The antibody Fv covered a surface of the human UPF0538 protein C2orf76 formed by one face of a helix, the loops at either end of it and the neighbouring strands. Along the helix, hydrophobic side chains lay among polar and charged ones.

Target sequence: MAPGEVTITVRLIRSFEHRNFKPVVYHGVNLDQTVKEFIVFLKQDIPLRTNLPPPFRNYKYDALKIIHQAHKSKTNELVLSLEDDERLLLKEDSTLKAAGIASETEIAFFCEEDYKNYKANPISSW

Starting design: VH: QVQLVQSGAEVKKPGASVKVSCKAFGYTLTYYHIHWVRQAPGQGLEWVGWIIPDEGTANYAQKFQGRVTMTRDTSISTAYMELSRLRSDDTAVYYCARLSIFYLSLPIWGQGTMVTVSS VL: DIQMTQSPSSVSASVGDRVTIACRASESVETILNWYQQRPGKAPQLLIYAASNLKSGVPSRFSGSGSGTDFTLTINSLQPEDFATYYCQQAFSLPYTFGGGTKLEIK

In silico complex, binder last:
Amino acid sequence: MAPGEVTITVRLIRSFEHRNFKPVVYHGVNLDQTVKEFIVFLKQDIPLRTNLPPPFRNYKYDALKIIHQAHKSKTNELVLSLEDDERLLLKEDSTLKAAGIASETEIAFFCEEDYKNYKANPISSW
Amino acid sequence: QVQLVQSGAEVKKPGASVKVSCKAFGYTLTYYHIHWVRQAPGQGLEWVGWIIPDEGTANYAQKFQGRVTMTRDTSISTAYMELSRLRSDDTAVYYCARLSIFYLSLPIWGQGTMVTVSS
Amino acid sequence: DIQMTQSPSSVSASVGDRVTIACRASESVETILNWYQQRPGKAPQLLIYAASNLKSGVPSRFSGSGSGTDFTLTINSLQPEDFATYYCQQAFSLPYTFGGGTKLEIK
Repeated sequence: MAPGEVTITVRLIRSFEHRNFKPVVYHGVNLDQTVKEFIVFLKQDIPLRTNLPPPFRNYKYDALKIIHQAHKSKTNELVLSLEDDERLLLKEDSTLKAAGIASETEIAFFCEEDYKNYKANPISSW
Repeated sequence: QVQLVQSGAEVKKPGASVKVSCKAFGYTLTYYHIHWVRQAPGQGLEWVGWIIPDEGTANYAQKFQGRVTMTRDTSISTAYMELSRLRSDDTAVYYCARLSIFYLSLPIWGQGTMVTVSS
Repeated sequence: DIQMTQSPSSVSASVGDRVTIACRASESVETILNWYQQRPGKAPQLLIYAASNLKSGVPSRFSGSGSGTDFTLTINSLQPEDFATYYCQQAFSLPYTFGGGTKLEIK
């Protein structure tokens, strides 16, 4: 792996209320790319990954948010914290570095509309 | 010293198959996608497809669907492209190239493999 | 598929000249557009990524611009080593597609 490249985990969130998520690990990620460029890549890569179940391969992911373990206790009933969107929701014109991504960071990749709907009524369907 | 080294030139008859190899040096093959691009004599560049070496899953341009197979052997850090039912218009230099997800670009190319299809 | 059209297909120029090469996409590729240089008998080499960013080690006389469907590569003050074929390539959607190339010849 070249100097300055990091490994990150992308958590694909298919459903917030049913806690359907799957991680994908990406090596060789350079933090100088923009969030938009990374989303374009993810949209090209994910549909081709046969080790992902079909519901995860063919979904309309369009937003990224940092998952922080250091943000206190885990919420056992949530796959992603609903707080601190101003800081943790990635803006497309920012670089990954400016957005706070570093080695071994985990970021959520999800449908923004699903997130907004869940945020308005966060009920787990377990 | 990241490098892609391809197998040597091949001469084939129409109807045969060819398998071109692409060995990766200086990095872990499974970390990056490998693309295949060809160039007929005096012509431009044409994308053939790509492989995700981690999974072994490939995507092909529609023109080649059904005739091309992309594979890899991670134990020897090598990717392969096999093209079957060769025609004279498959005569080209075939390149492997490594994707940079960083820029969605191809910064590292193999030296190319000339495949000549003639009767 | 997104079709990429380059113009001109060839250009003759002298050392020291300024050359501009155009690339048009059949639909928007935003800024996800790359430029490659290919010298005779060699593999292509990346010059510019994301429309306007020079790859490390590429001389500053090369510049790229554009977004959406219209893109330009400019070479200021041509040098002898710049006589090559240039290709644009979109990476916005699969399949990746290349322009037809522009051959830059010495006058």

All structures and binding effects described here were computed, not measured. Numbering ran sequentially along each chain rather than by an antibody scheme, and residues given without a chain are the target's. Each trial was built on, and compared with, the best design so far, termed the reference.

In the first trial, heavy-chain F102L/L104N in CDR-H3 was predicted to lose much of the starting affinity. Heavy-chain Phe102 had rested against Asn30, Asp32 and Gln33, and heavy-chain Leu104 against Val40 and Phe41. The variant could not be placed reliably, leaving the cause unresolved.

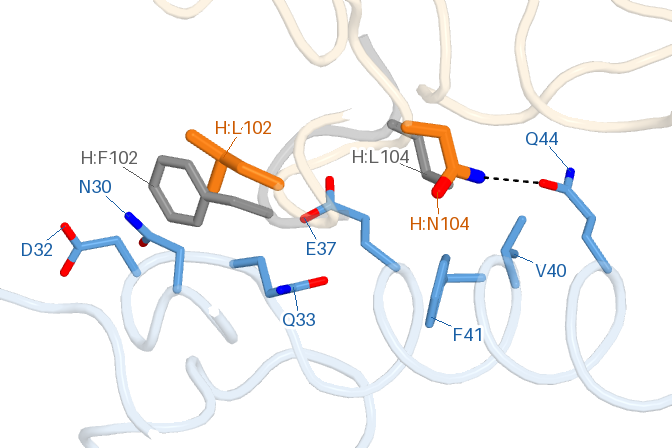
Heavy-chain F102L/L104N, with old side chains gray, new ones orange and target residues, including Asn30 and Phe41, blue. Dashes in these pictures mark polar contacts in a single prediction; the discussion ignores those that don't recur across predictions.

Heavy-chain F102L with light-chain E30D was predicted to bind better and became the reference. The leucine retained Asn30 and Gln33, while the shorter CDR-L1 aspartate kept the salt bridge to Lys36 and also packed against it. CDR-H2 gained hydrogen bonds to Asn51 and the Leu48 backbone. Neither mutation could be credited alone.

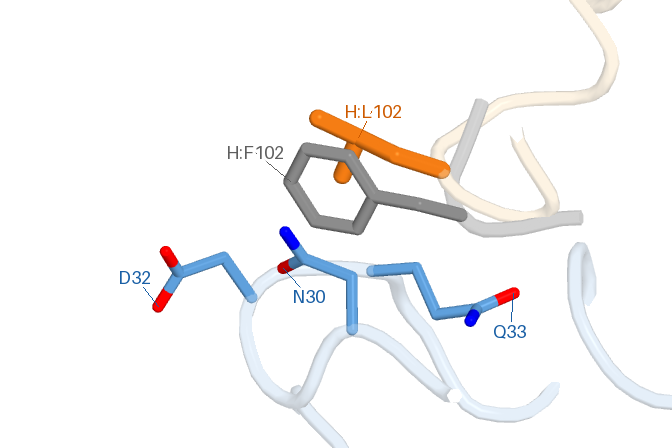
Heavy-chain F102L beside Asn30, Asp32 and Gln33.

Light-chain N53R/S93T seemed to hurt modelled binding and was discarded. The arginine gave a previously unengaged CDR-L2 position a salt bridge to Glu37, and the CDR-L3 threonine, like the serine, only grazed Gln44. Lost heavy-chain contacts with Thr50 and Gln33 may have outweighed the bridge.

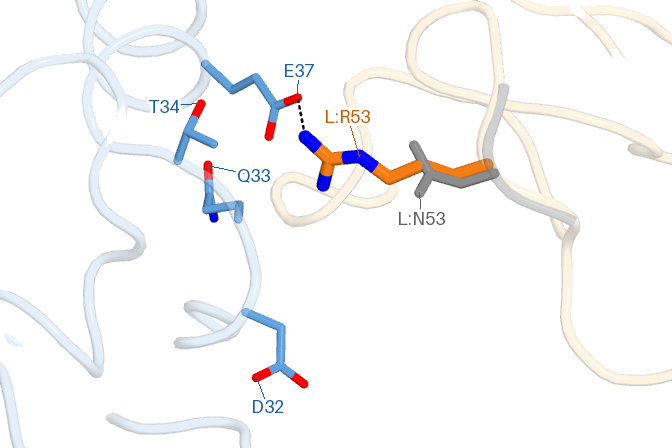
Light-chain N53R beside Asp32, Gln33 and Glu37.

Heavy-chain W50Y/T57W in CDR-H2 was expected to lose affinity sharply and was dropped. The original tryptophan had covered Gln44 and Leu48, and the threonine had bonded to the Leu48 backbone. No dependable pose emerged, but shrinking one side chain while enlarging the other plausibly spoiled that fit.

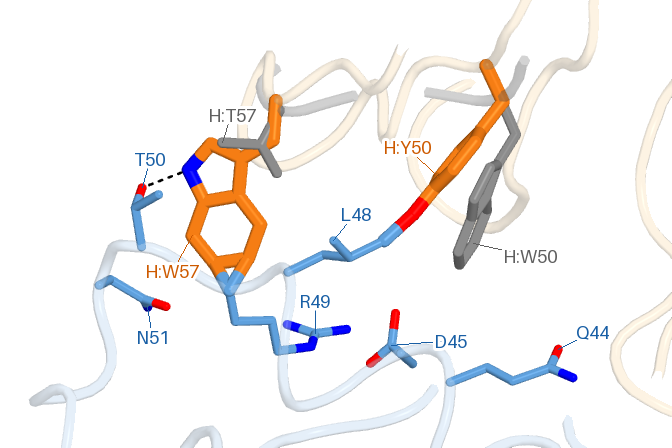
Heavy-chain W50Y/T57W beside Gln44, Leu48 and Thr50.

Heavy-chain E55L with light-chain S93H bound better in the prediction, and both were carried forward. The CDR-H2 leucine gave up the glutamate's hydrogen bonds to Thr50 and Asn51 but still lay against Arg49 and Asn51; the histidine scarcely reached Gln44. Those bonds may not have repaid the cost of desolvating a carboxylate.

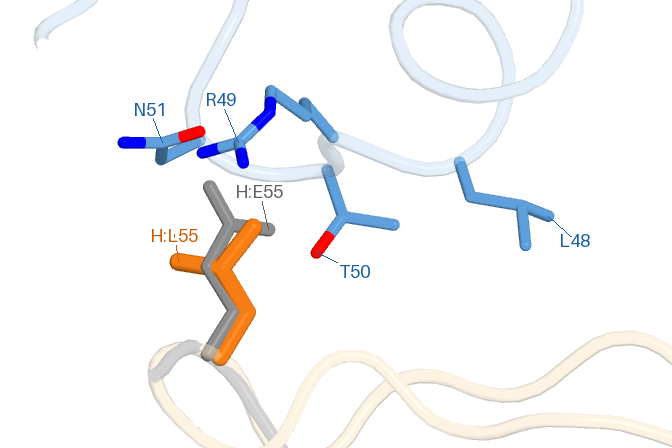
Heavy-chain E55L beside Arg49, Thr50 and Asn51.

Heavy-chain T57S with light-chain N53R seemed to do nothing to predicted binding, so the reference stood. Serine preserved the hydroxyl group and the bond to the Leu48 backbone, adding another to Thr50, while the arginine bonded to the Asp32 backbone.

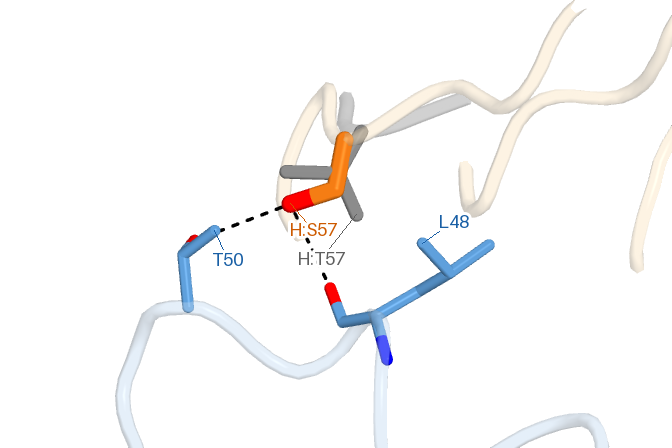
Heavy-chain T57S beside Leu48 and Thr50.

Heavy-chain L55E with light-chain K55H was computed to lose affinity and was set aside. The restored glutamate recovered its bonds to Thr50 and Asn51, and neither lysine nor histidine in CDR-L2 steadily engaged the target. Suspicion therefore fell on the glutamate, although it was not tested alone.

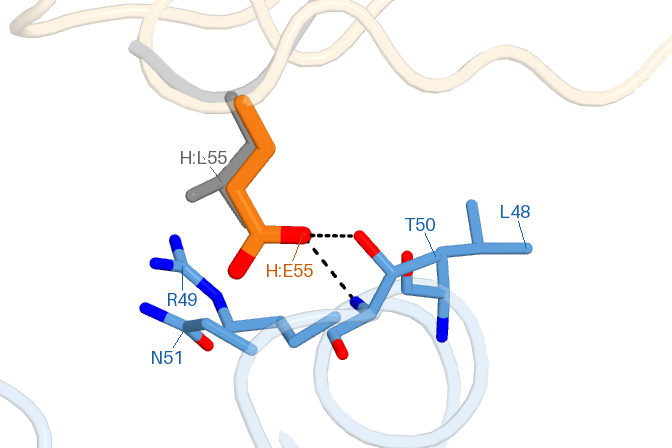
Heavy-chain L55E beside Arg49, Thr50 and Asn51.

Heavy-chain H33N/L55E was predicted to bind far worse and was rejected. The CDR-H1 histidine had packed against Phe41 and Asp45 and hydrogen-bonded to the latter. Asparagine may have been too small to do both, though there was no trustworthy structure to confirm this.

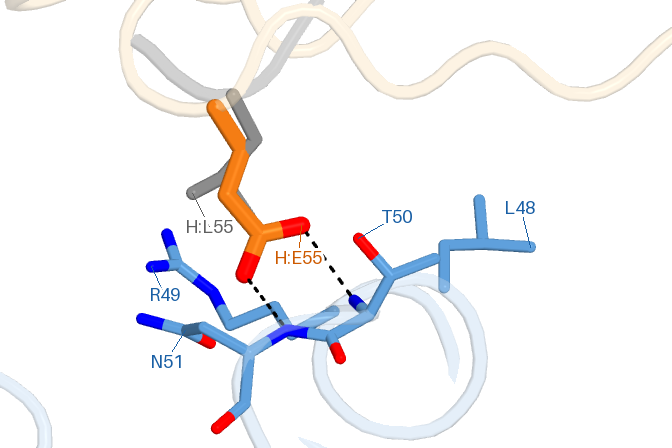
Heavy-chain L55E with target residues Leu48 to Asn51.

Heavy-chain H33Y/L55E appeared to hurt computed binding and was not kept. Tyrosine preserved the histidine's contacts, and both new side chains bonded to Arg49. However, CDR-H2 lost packing against Gln44 and Leu48 and its bond to the Leu48 backbone, suggesting that the larger ring displaced its neighbours.

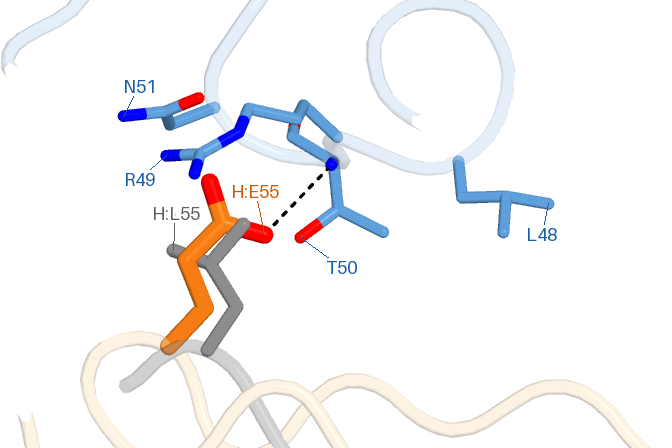
Heavy-chain L55E near Leu48, Arg49 and Thr50.

Heavy-chain Y103A/L104N was predicted to gain affinity and became the reference. Alanine relinquished the tyrosine's packing against Gln33, Phe38 and Phe41, while heavy-chain Ile101 newly reached Val29, Gln33 and Phe38. The asparagine kept Phe41 and exchanged Val40 for a hydrogen bond to Gln44. Since L104N had also featured in the unfavourable first trial, its effect probably depended on context, perhaps on room vacated by the tyrosine.

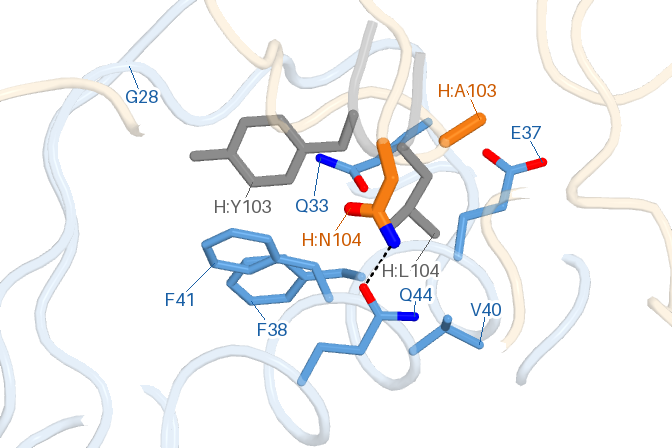
Heavy-chain Y103A/L104N beside Gln33, Phe38, Phe41 and Gln44.

Heavy-chain L55E with light-chain F92L bound worse in the model and was discarded. The CDR-L3 leucine reproduced the phenylalanine's contacts with Val40 and Gln44, and the glutamate again bonded to Thr50 and Asn51. Packing against Asp32, Val40 and Phe41 thinned elsewhere, possibly accounting for the decline.

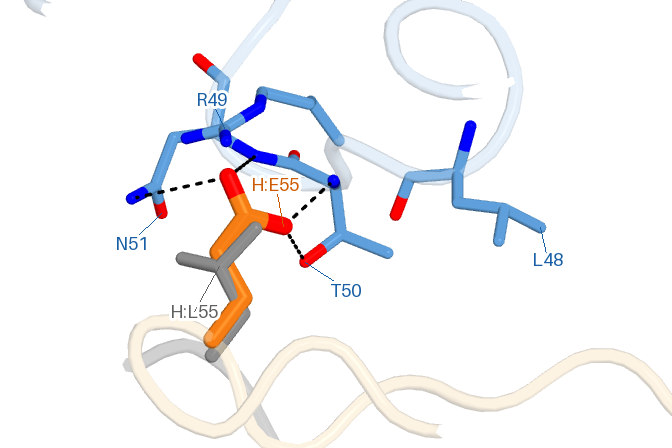
Heavy-chain L55E near Arg49, Thr50 and Asn51.

Light-chain N53R/F92L made no apparent difference to predicted binding, leaving the reference in place. Leucine again stood in for phenylalanine against Val40. The arginine's salt bridge to Glu37 may have been offset by CDR-H3 losing a bond to Gln33 and contacts with Asp32 and Phe41.

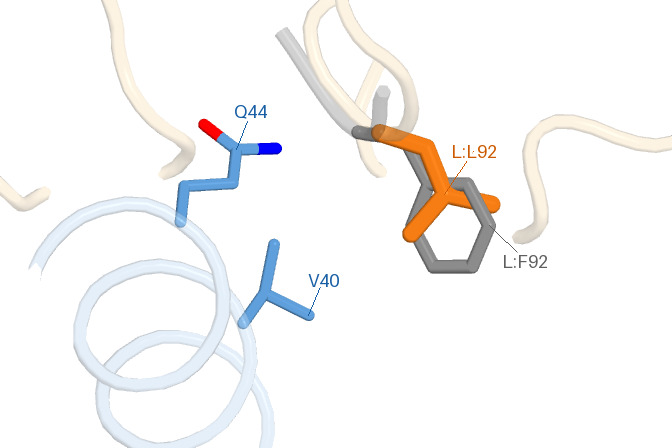
Light-chain F92L beside Val40 and Gln44.

Heavy-chain L55E/T57S was expected to keep the affinity of the reference and was not adopted. The glutamate formed a salt bridge with Arg49, and the serine bonded to Thr50 and the Leu48 backbone. Packing lost at Glu5, Asp32 and Val40 perhaps cancelled these polar gains.

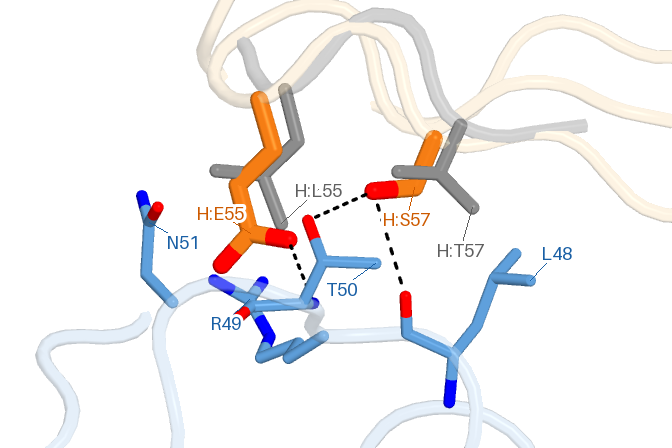
Heavy-chain L55E/T57S beside Leu48, Arg49 and Thr50.

Light-chain I32N/A50Y was computed to bind far worse and was dropped. The CDR-L1 isoleucine had leaned on Glu37 and Val40, with the CDR-L2 alanine just brushing Glu37. The new pose was uncertain, so lost hydrophobic contact and crowding remained conjectures.

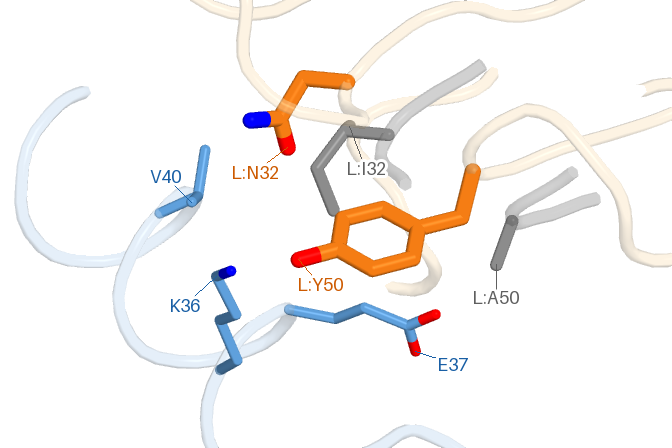
Light-chain I32N/A50Y beside Lys36, Glu37 and Val40.

Heavy-chain I101S with light-chain A91V seemed neutral for modelled binding, and the reference was retained. Serine surrendered the isoleucine's packing against Val29, Phe38 and Phe41 but hydrogen-bonded to Gln33 and the Asn30 backbone; new CDR-H3 contacts with Glu37 may have compensated. The CDR-L3 valine kept the alanine's main-chain bond to Gln44.

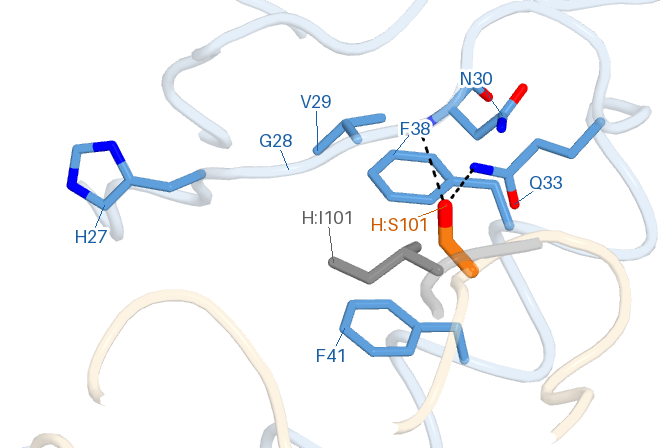
Heavy-chain I101S beside Val29, Asn30, Gln33 and Phe41.

Light-chain I32Y/A50E was predicted to suffer a large loss of affinity and was rejected. It put a bulky ring where isoleucine had met Glu37 and Val40, and an acid near Glu37. Crowding or charge repulsion was plausible, but the complex could not be modelled with confidence.

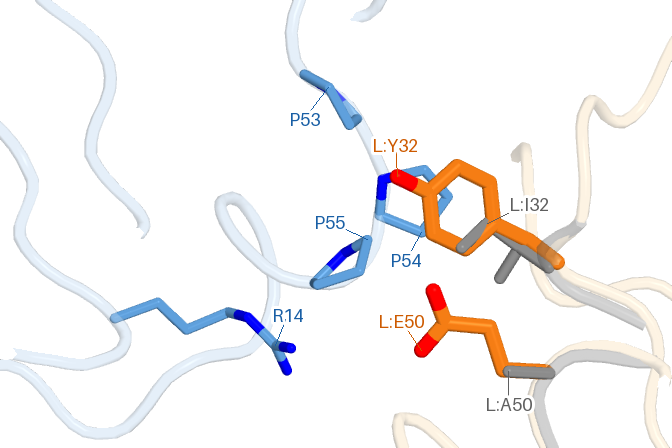
Light-chain I32Y/A50E near Arg14 and Pro53 to Pro55, with the old binder superposed on the new pose.

Heavy-chain D54E with light-chain N53R was predicted to bind slightly better and became the reference. The longer CDR-H2 acid formed a salt bridge to Arg49 that aspartate had not held in the reference, and the arginine bonded to the Asp32 backbone. Earlier pairings of N53R had brought no gain, which pointed tentatively to the glutamate.

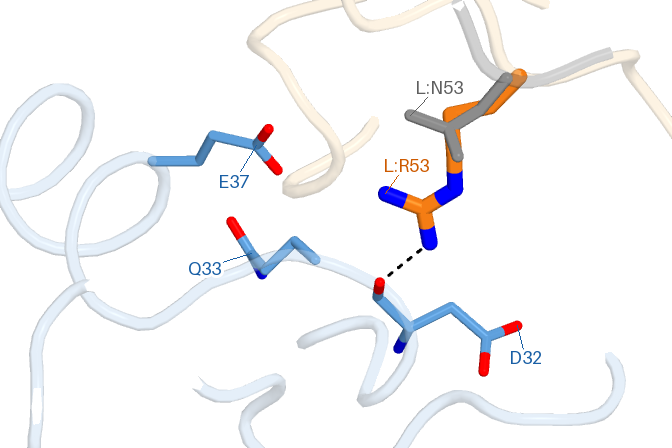
Light-chain N53R near Asp32, Gln33 and Glu37.

Heavy-chain I101T/N104W seemed to hurt predicted binding and was not retained. Threonine lost Val29 and Phe38, while tryptophan pressed against Phe41 and Gln44 without the asparagine's hydrogen bond. Surrounding contacts with Gln44 and Leu48 also disappeared, as though the indole had pushed neighbouring loops aside.

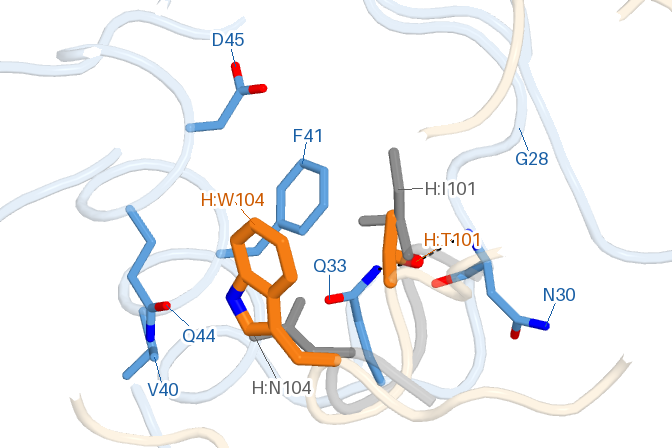
Heavy-chain I101T/N104W beside Asn30, Gln33, Phe41 and Gln44.

The best design overall combined heavy-chain D54E/E55L/F102L/Y103A/L104N with light-chain E30D/N53R/S93H. It was predicted to bind far better than the starting design, through a confidently modelled interface.

Final design: VH: QVQLVQSGAEVKKPGASVKVSCKAFGYTLTYYHIHWVRQAPGQGLEWVGWIIPELGTANYAQKFQGRVTMTRDTSISTAYMELSRLRSDDTAVYYCARLSILANSLPIWGQGTMVTVSS VL: DIQMTQSPSSVSASVGDRVTIACRASESVDTILNWYQQRPGKAPQLLIYAASRLKSGVPSRFSGSGSGTDFTLTINSLQPEDFATYYCQQAFHLPYTFGGGTKLEIK

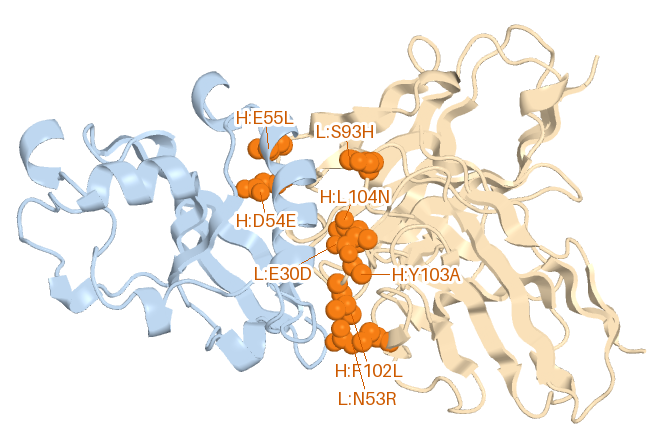
The final complex, with the target pale blue, the binder pale orange and side chains differing from the start as orange spheres.

Taken together, the predictions favoured a binder that covered Phe41 and Leu48 and supplied hydrogen bonds to Gln44 and Asp45. Heavy-chain His33, Leu99 and Ile101 surrounded Phe41, the histidine also bonding to Asp45, although serine was tolerated in place of the isoleucine in one pairing. Leu48 was served by heavy-chain Trp50 and Ile52 and a small hydroxyl side chain at heavy-chain position 57. Gln44 took bonds from heavy-chain Asn104, favoured alongside a small heavy-chain Ala103, and from light-chain Tyr96 and the backbone of light-chain positions 91 and 92. At the rim, the preferred designs set acids at light-chain position 30 and heavy-chain position 54 against Lys36 and Arg49, with leucines at heavy-chain positions 55 and 102.

With the caveat that mutations always came in pairs, the predictions disfavoured replacing heavy-chain His33, heavy-chain Trp50 or light-chain Ile32, enlarging light-chain Ala50, and introducing tryptophan at heavy-chain position 57 or 104. No variant restoring heavy-chain Glu55 improved on its reference, and extra hydrogen bonds or salt bridges at the rim often brought no predicted benefit when packing was lost elsewhere.